Designing a minibinder against UDP-N-acetylglucosamine 2-epimerase

Our target is the non-hydrolyzing UDP-N-acetylglucosamine 2-epimerase from Bacillota.

Here is its sequence: MAQIFITGNTGIDALHYTVRNDFYHPEIEWAKGSRLIAVTAHKRENLGEPMRDMFRAIRRIVEEFTDVKVIYPVHLNPQVRKIADEEFGGCERIHLIEPLDVVEFHNLMKASYLIMTDSGGIQEEAPALGKPVLVMRDTTERPEGVEAGTLKLAGTKMEDIYRECRRLLTEPEIYRRMSEARNKELPHD

And here is our starting minibinder, 64 residues long: QSISKAELRRRLEALIRSSRNKYIRKQLRKLLRKLARPRPDIAWIYRYYKAAEAKDEQQKADNQ

Co-folded model of the target and the binder:
């Protein structure tokens, strides 16, 4: 991605330009009226069993909560397709879709109830939109979000990911606390 | 399938010309590209066209 936000425009400042009330994407429209979980998971080292654990957790969540829908933008290569076929089957409330551009992705985050990711790349944008983030890793190179309470490390194991996601869906105070948490404000007088 | 490829193309093009929402137009152009591929999924494209049409109608009504 070009660094159009490098000078004078951080990732947060870009949201003023990209998140729009009249935005349209058919998958986002499909998810309206639901608690939407946006998934971004594309790290190569997580192919295989870590991905299966993540998919199993997602499937269990969707089976347990009929008001939940999932949108997962991803390159659907043969490995991802195989795991998705095996673990999601034909679940109608889980949509794997083509990768989104930055404008589409920002609006997906805006429409989401929570976000699950295997990276730290959204740690500023999601809190600015009031969206809890579950990071499907055991550690992070960006501890400020964990310390601020804007994201939670959910690990890589099915049970841990499921537990943390379920807490956000069933415990309103936990959800509210994460959605209202904010990273340290940027100095700009 | 209940709509021909040629008729679906005409409807897509007409909605692109009439819609005032640039995001709806962008998605409709993606559907045109998919329709132009070999062996397009007409039924799938038609469903997405109908969703975009409904949203465009809703937004026009909301702005009046």
């Amino acid at each position: 991605m070009a660094q159009i936000f490098i000078t004078g425009n951080t990732g947060i400042d870009a949201l003023h330009y990209t998140v729009r009330n009249d935005f349209y994407h058919p998958e986002i429209e499909w998810a309206k009226g639901s608690r939407l979980i946006a998934v971004t998971a594309h790290k190569r080292e997580n192919l295989g069993e870590p991905m299966r654990d993540m998919f199993r957790a997602i499937r269990r969540i969707v089976e347990e909560f009929t008001d939940v829908k999932v949108i997962y933008p991803v390159h659907l290569n043969p490995q991802v397709r195989k795991i998705a076929d095996e673990e999601f089957g034909g679940c109608e409330r889980i949509h794997l879709i083509e990768p989104l551009d930055v404008v589409e992705f920002h609006n997906l985050m805006k429409a989401s109830y929570l976000i699950m990711t295997d990276s730290g790349g959204i740690q500023e944008e999601a809190p600015a939109l009031g969206k809890p983030v579950l990071v499907m890793r055991d550690t992070t190179e960006r501890p400020e979000g964990v310390e601020a309470g804007t994201l939670k490390l959910a690990g890589t194991k099915m049970e841990d990911i499921y537990r943390e996601c379920r807490r956000l869906l069933t415990e309103p105070e936990i959800y509210r606390r994460m959605s209202e948490a904010r990273n340290k404000e940027l100095p700009h007088d | 399938q209940s709509i021909s490829k040629a008729e679906l193309r005409r409807r897509l093009e007409a909605l692109i010309r009439s819609s005032r929402n640039k995001y709806i137009r962008k998605q409709l152009r993606k559907l045109l590209r998919k329709l132009a591929r070999p062996r397009p999924d007409i039924a799938w494209i038609y469903r997405y066209y109908k969703a975009a049409e409904a949203k465009d109608e809703q937004q026009k009504a909301d702005n009046q």

Every structure and outcome here is a computed prediction, with nothing measured in the lab.

We begin with lysine in place of the binder's Ala51, and predicted binding is greatly diminished. The alanine, on helix 3, only grazes the target's Tyr24, and with lysine there the binder has no reliable placement. Perhaps a long, charged side chain is awkward beside that aromatic ring. The starting design remains our baseline, the best design so far.

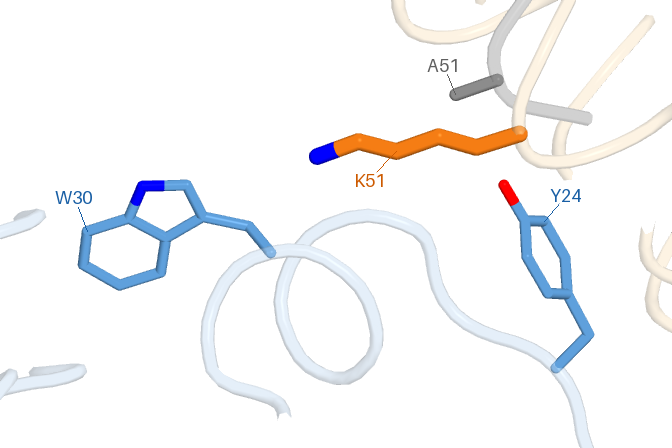
Lysine in place of Ala51 near the target's Tyr24 and Trp30, with the old side chain gray, the new one orange and target residues blue. Each close-up shows one of several predicted models, with close polar atoms joined by dashes; the text counts only contacts that most of the models share.

With glutamine in place of Lys55, the binder is predicted to fall far short of the baseline. This helix 3 lysine lies against the target's Tyr24 and Glu29 and forms a salt bridge with the glutamate, although the target's positive Lys32 is close by. Neutral glutamine cannot keep that bridge, which may be why no convincing complex emerges. We keep the lysine.

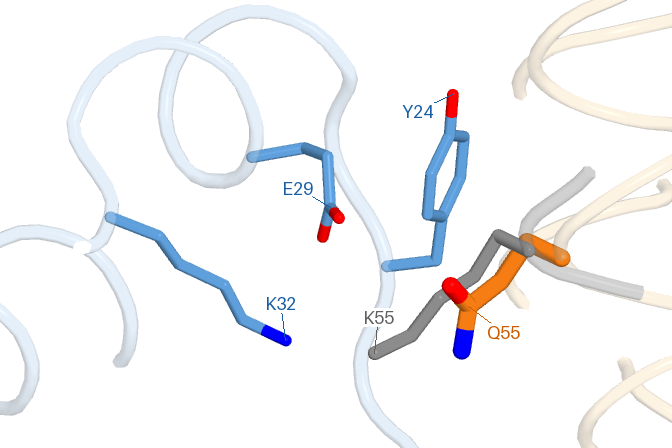
Glutamine in place of Lys55, with the target's Tyr24, Glu29 and Lys32.

Next come valine in place of Tyr48 and isoleucine in place of Gln59, both on helix 3. The computed verdict is sharply reduced binding. Tyr48 rests on the target's Pro26 and hydrogen-bonds to its Glu27, while Gln59 only brushes its Asp22. The variant has no dependable position. We might suspect the lost tyrosine ring and hydroxyl, but this step cannot separate the two replacements.

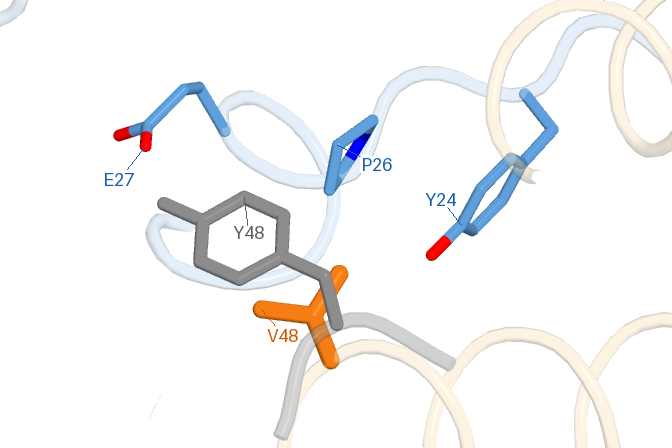
Valine in place of Tyr48, with the target's Tyr24, Pro26 and Glu27.

Now take leucine in place of Ile24, on helix 2, with isoleucine in place of Tyr48. It would seem that they leave predicted affinity far lower. The binder's Ile24 normally sits against the target's Tyr24, and leucine has a different shape, while isoleucine at 48 cannot hydrogen-bond to the target's Glu27. Either could matter, and the complex is too uncertain to show new contacts.

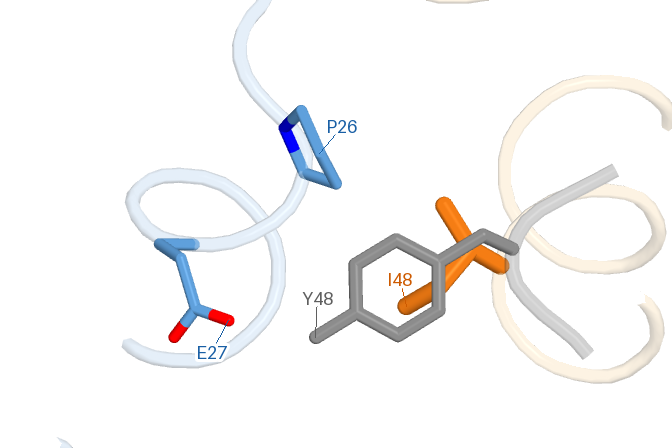
Isoleucine in place of Tyr48, with the target's Pro26 and Glu27.

The next mutant has arginine in place of Tyr23 and tyrosine in place of Lys55; modelled binding is severely diminished. The binder's Tyr23, on helix 2, nestles among the target's Arg20, Asp22, Phe23 and Tyr24. The pair therefore gives up both a well-surrounded aromatic ring and the salt bridge to the target's Glu29. Either loss might explain why the binder finds no clear seat.

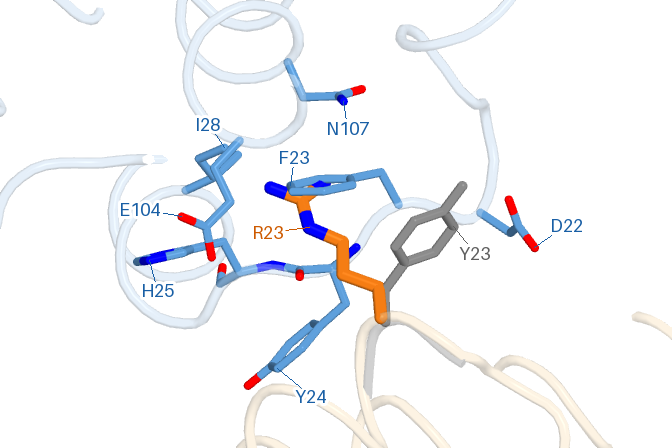
Arginine in place of Tyr23, overlaid on the earlier pose, with target residues including Asp22, Phe23, Tyr24 and His25.

With arginine in place of both Gln27 and Gln59, the binder is expected to underperform the baseline by a wide margin. Gln27, on helix 2, lies along the target's Tyr24, His25 and Pro26 and hydrogen-bonds to its Glu104, whereas Gln59 is peripheral. Arginine may be too long for the space at 27, but with two replacements and no trustworthy arrangement, that is a guess.

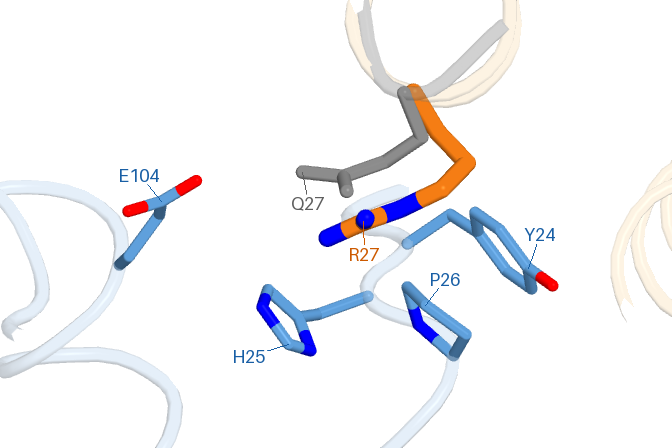
Arginine in place of Gln27, overlaid on the earlier pose, with the target's Tyr24, His25, Pro26 and Glu104.

On proline in place of Tyr48 and methionine in place of Gln59, the predicted verdict is greatly reduced binding. The binder cannot be placed with any assurance. Proline removes the side chain that met the target's Pro26 and Glu27 and, lacking a backbone amide hydrogen, may also disturb helix 3. The methionine's share is unknown.

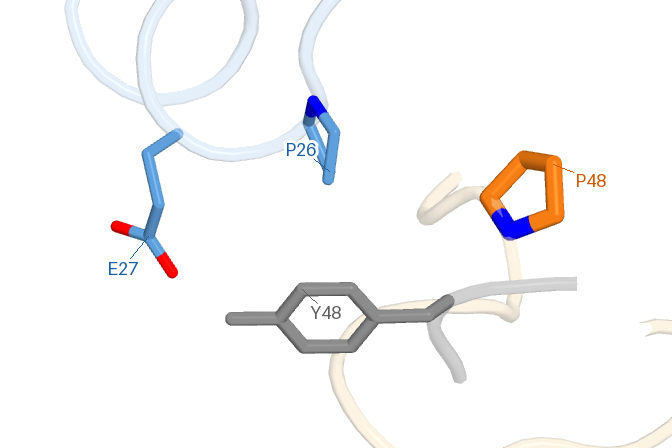
Proline in place of Tyr48, overlaid on the earlier pose, with the target's Pro26 and Glu27.

What about tyrosine in place of Lys30 and glutamate in place of Gln59? They seem to leave computed affinity lower. Lys30, on helix 2, had a salt bridge with the target's Glu104. The binder now sits differently, with Tyr30 against the target's Ala14, Val102 and His106 and hydrogen-bonded to its His106 and Glu125, while the binder's Glu59 holds no lasting contact. New contacts, then, need not add up to a better design, and we leave both replacements behind.

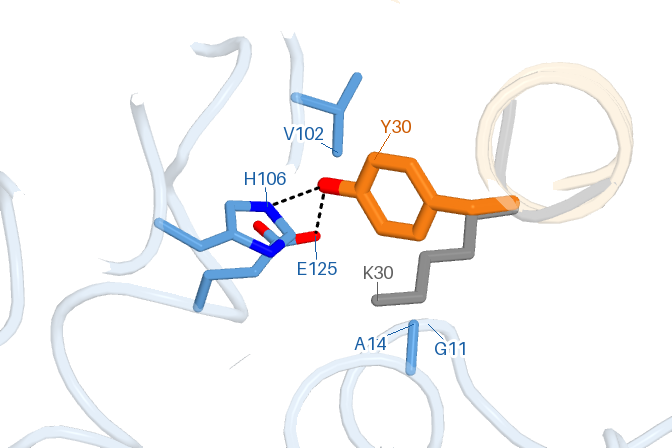
Tyrosine in place of Lys30, with the old binder overlaid on the new pose near the target's Ala14, Val102, His106 and Glu125.

In the mutant with phenylalanine in place of Lys55, predicted binding is strongly diminished. The ring still lies against the target's Tyr24 and Glu29, and the binder's Gln59 even settles onto the target's Asp22, but the salt bridge is gone. Taken with the glutamine result, this suggests that position 55 needs its positive charge, and that filling the space is not enough.

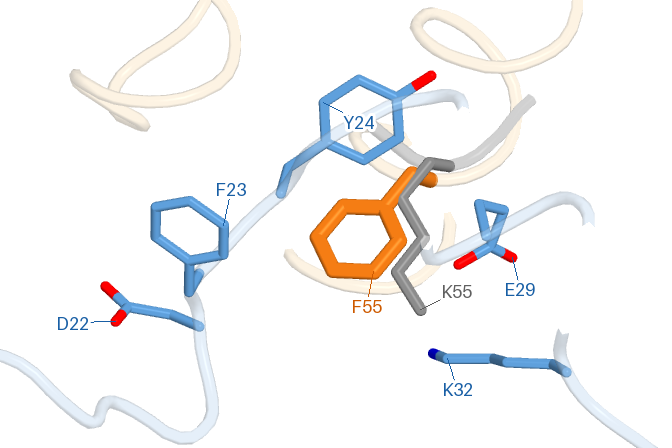
Phenylalanine in place of Lys55, with the target's Asp22, Phe23, Tyr24, Glu29 and Lys32.

With isoleucine in place of Ala51, the binder is predicted to outperform the baseline. Where alanine hardly reached the target's Tyr24, isoleucine fits against its Tyr24, Pro26 and Glu29. A branched, nonpolar side chain plausibly fills a gap beside the two rings. Recall that lysine here fares far worse, so added size alone does not seem to be the answer. This becomes our baseline.

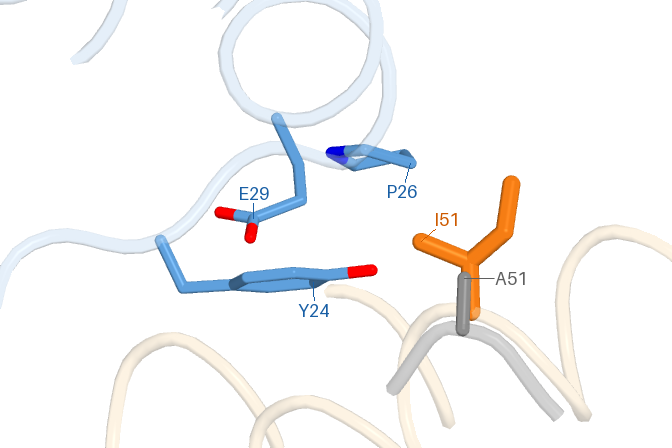
Isoleucine in place of Ala51, with the target's Tyr24, Pro26 and Glu29.

The next step puts glutamate in place of the binder's Arg20 and Arg37, and the modelled verdict is reduced binding. Both sit in loops, and neither position keeps in touch with the target before or after, so the contacts do not explain it. Making the binder less positive could weaken its attraction to a site rich in acidic residues. The baseline stands.

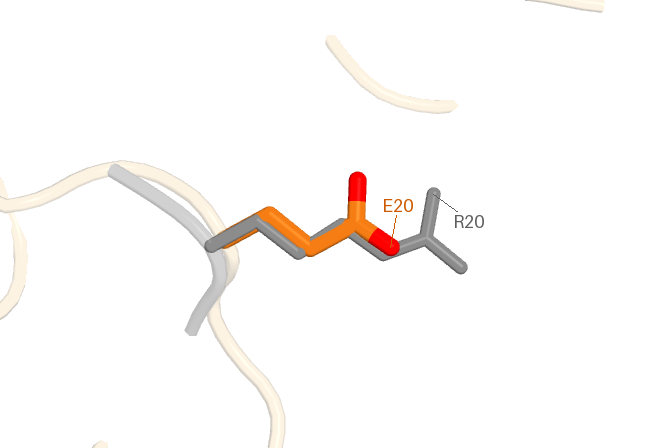
Glutamate in place of the binder's Arg20, with no target residue near enough to draw.

Now we have tyrosine in place of Ile42 and glutamine in place of Tyr46. Together, it would seem, they leave predicted affinity higher. Neither helix 3 position engages the target in either form. Elsewhere, though, the binder's Arg47 gains a salt bridge to the target's Glu27, while the binder's Lys26 loses one to the target's Glu104. The benefit may be indirect, and we cannot assign it to one replacement. Both join Ile51 in the baseline.

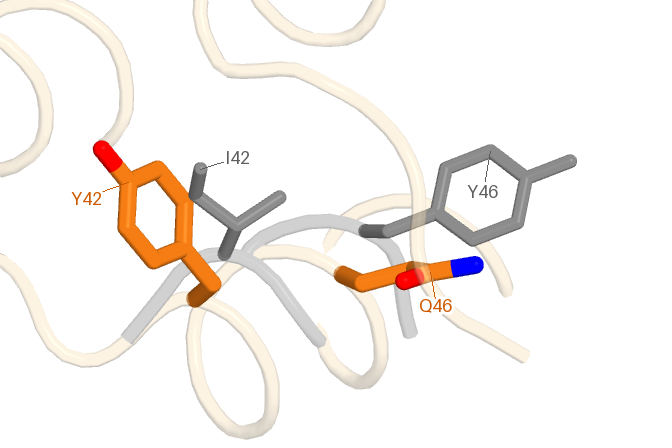
Tyrosine in place of Ile42 and glutamine in place of Tyr46, with no target residue near enough to draw.

Our next mutant carries valine in place of Arg47; expected binding is greatly diminished. Short, uncharged valine cannot bridge from helix 3 to the target's Glu27, and no well-defined complex appears. Because this replacement comes alone, it supports the idea that the new salt bridge matters, though valine's modest taste for helices could contribute. Arginine stays.

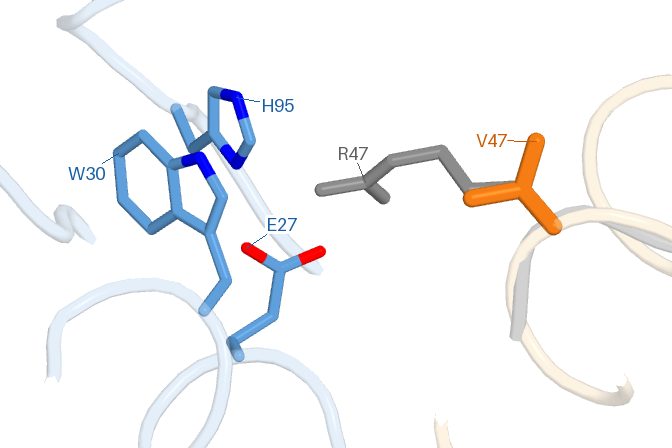
Valine in place of Arg47, overlaid on the earlier pose, with the target's Glu27, Trp30 and His95.

With tyrosine in place of Gln27 and glycine in place of Ala52, the binder is computed to trail the baseline badly. Gln27 supplied a hydrogen bond to the target's Glu104. Ala52, on helix 3, touches the target's Tyr24 and hydrogen-bonds to it through the binder's backbone. Glycine removes the methyl group and may loosen the helix, but the variant's position is too doubtful to tell us which loss counts.

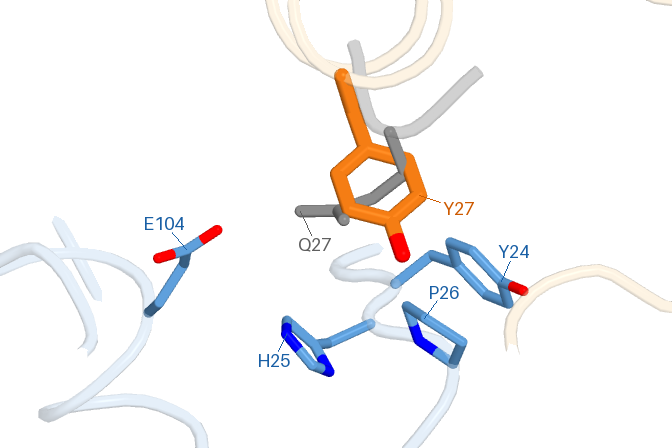
Tyrosine in place of Gln27, overlaid on the earlier pose, with the target's Tyr24, His25, Pro26 and Glu104.

For phenylalanine in place of Arg47 and leucine in place of Ile51, the predicted verdict is much reduced binding. The binder adopts another pose. Position 47 trades its salt bridge for contact with the target's Thr18, Val102 and Val103, and position 51 leaves the target's Tyr24, Pro26 and Glu29 for its Ala14 and Tyr17. This largely nonpolar packing apparently does not repay what is lost.

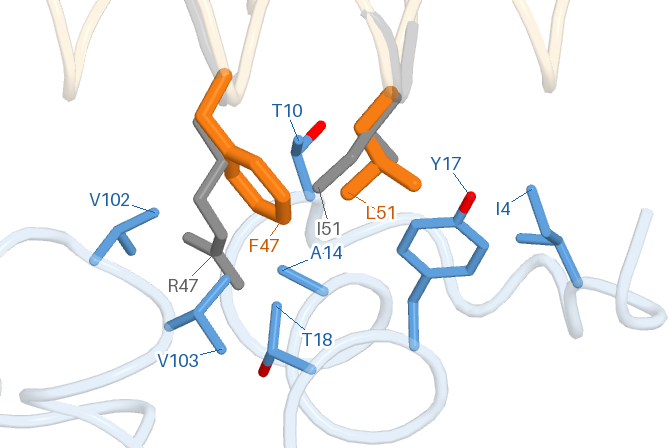
Phenylalanine in place of Arg47 and leucine in place of Ile51, with the old binder overlaid on the new pose near the target's Ala14, Tyr17, Thr18, Val102 and Val103.

Tyrosine in place of Gln27 returns, now with histidine in place of Arg47, and the pair appears to leave modelled affinity far lower. Tyr27 still meets the target's Tyr24 and Pro26 but makes no hydrogen bond to its Glu104. His47, shorter than arginine and mostly neutral, has no stable partner. The binder's Ile51 also slips off the target's Tyr24 and Glu29, so the polar links may help hold the packing in register. We keep neither replacement.

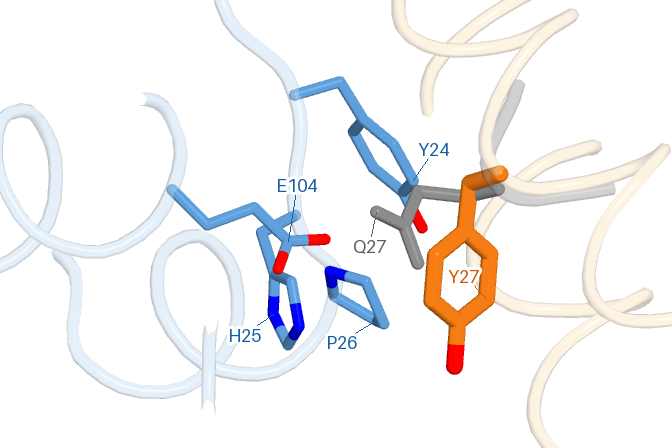
Tyrosine in place of Gln27, with the target's Tyr24, His25, Pro26 and Glu104.

Then comes a mutant with glutamate in place of Arg20 and leucine in place of Trp44; predicted binding is enhanced. Neither the binder's loop position 20 nor its helix 3 position 44 has a persistent target contact, before or after, so the contacts offer no explanation. Glu20 has now appeared in both a losing and a winning pair, and its own effect remains unknown. We carry both replacements forward.

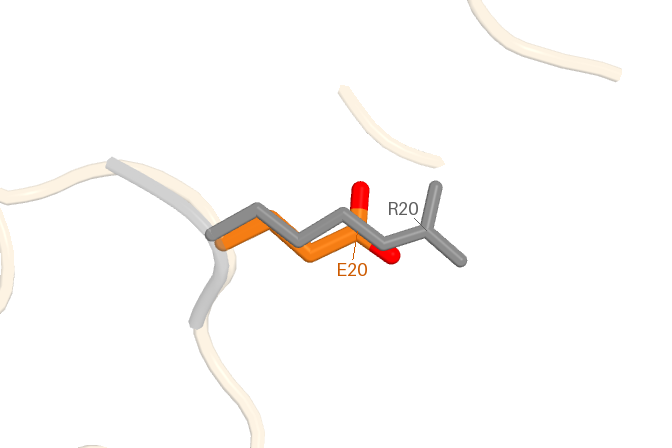
Glutamate in place of the binder's Arg20, with no target residue close enough to show.

That gives us the best design overall, with Glu20, Tyr42, Leu44, Gln46 and Ile51. It is predicted to bind far better than the start, through a confidently modelled interface.

Here is its sequence: QSISKAELRRRLEALIRSSENKYIRKQLRKLLRKLARPRPDYALIQRYYKIAEAKDEQQKADNQ

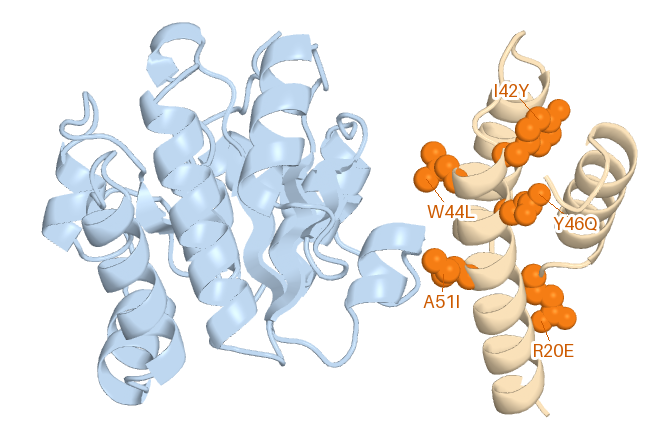
The whole final complex, with the target pale blue, the binder pale orange and the side chains that differ from the start as orange spheres.

So what does this target want? The predictions favor close packing around its Tyr24 and Pro26. The binder supplies that with aromatic Tyr23 and Tyr48, branched nonpolar Ile24 and Ile51, small Ala52 and polar Gln27. Of all our replacements, only isoleucine at 51 is shown to help by itself. Hydrogen bonds accompany the packing, from the binder's Gln27 to the target's Glu104, from Tyr48 to its Glu27, from the Ala52 backbone to its Tyr24, and from Asn21 to the backbone of its Asp22.

Around that patch, the predictions favor long, positive side chains facing the target's glutamates. The binder's Arg47 pairs with Glu27, Lys55 with Glu29, Lys30 with Glu104 and, in the final design, Lys34 with Glu98. The clearest things to avoid are losing the charge at 47 or 55 and putting lysine at 51. Replacing the binder's Tyr23, Ile24, Gln27, Lys30, Tyr48 or Ala52 also looks unfavorable, though that evidence comes only from paired replacements. Positions away from the interface can move predicted binding either way, and are best explored with the central packing and its surrounding salt bridges intact.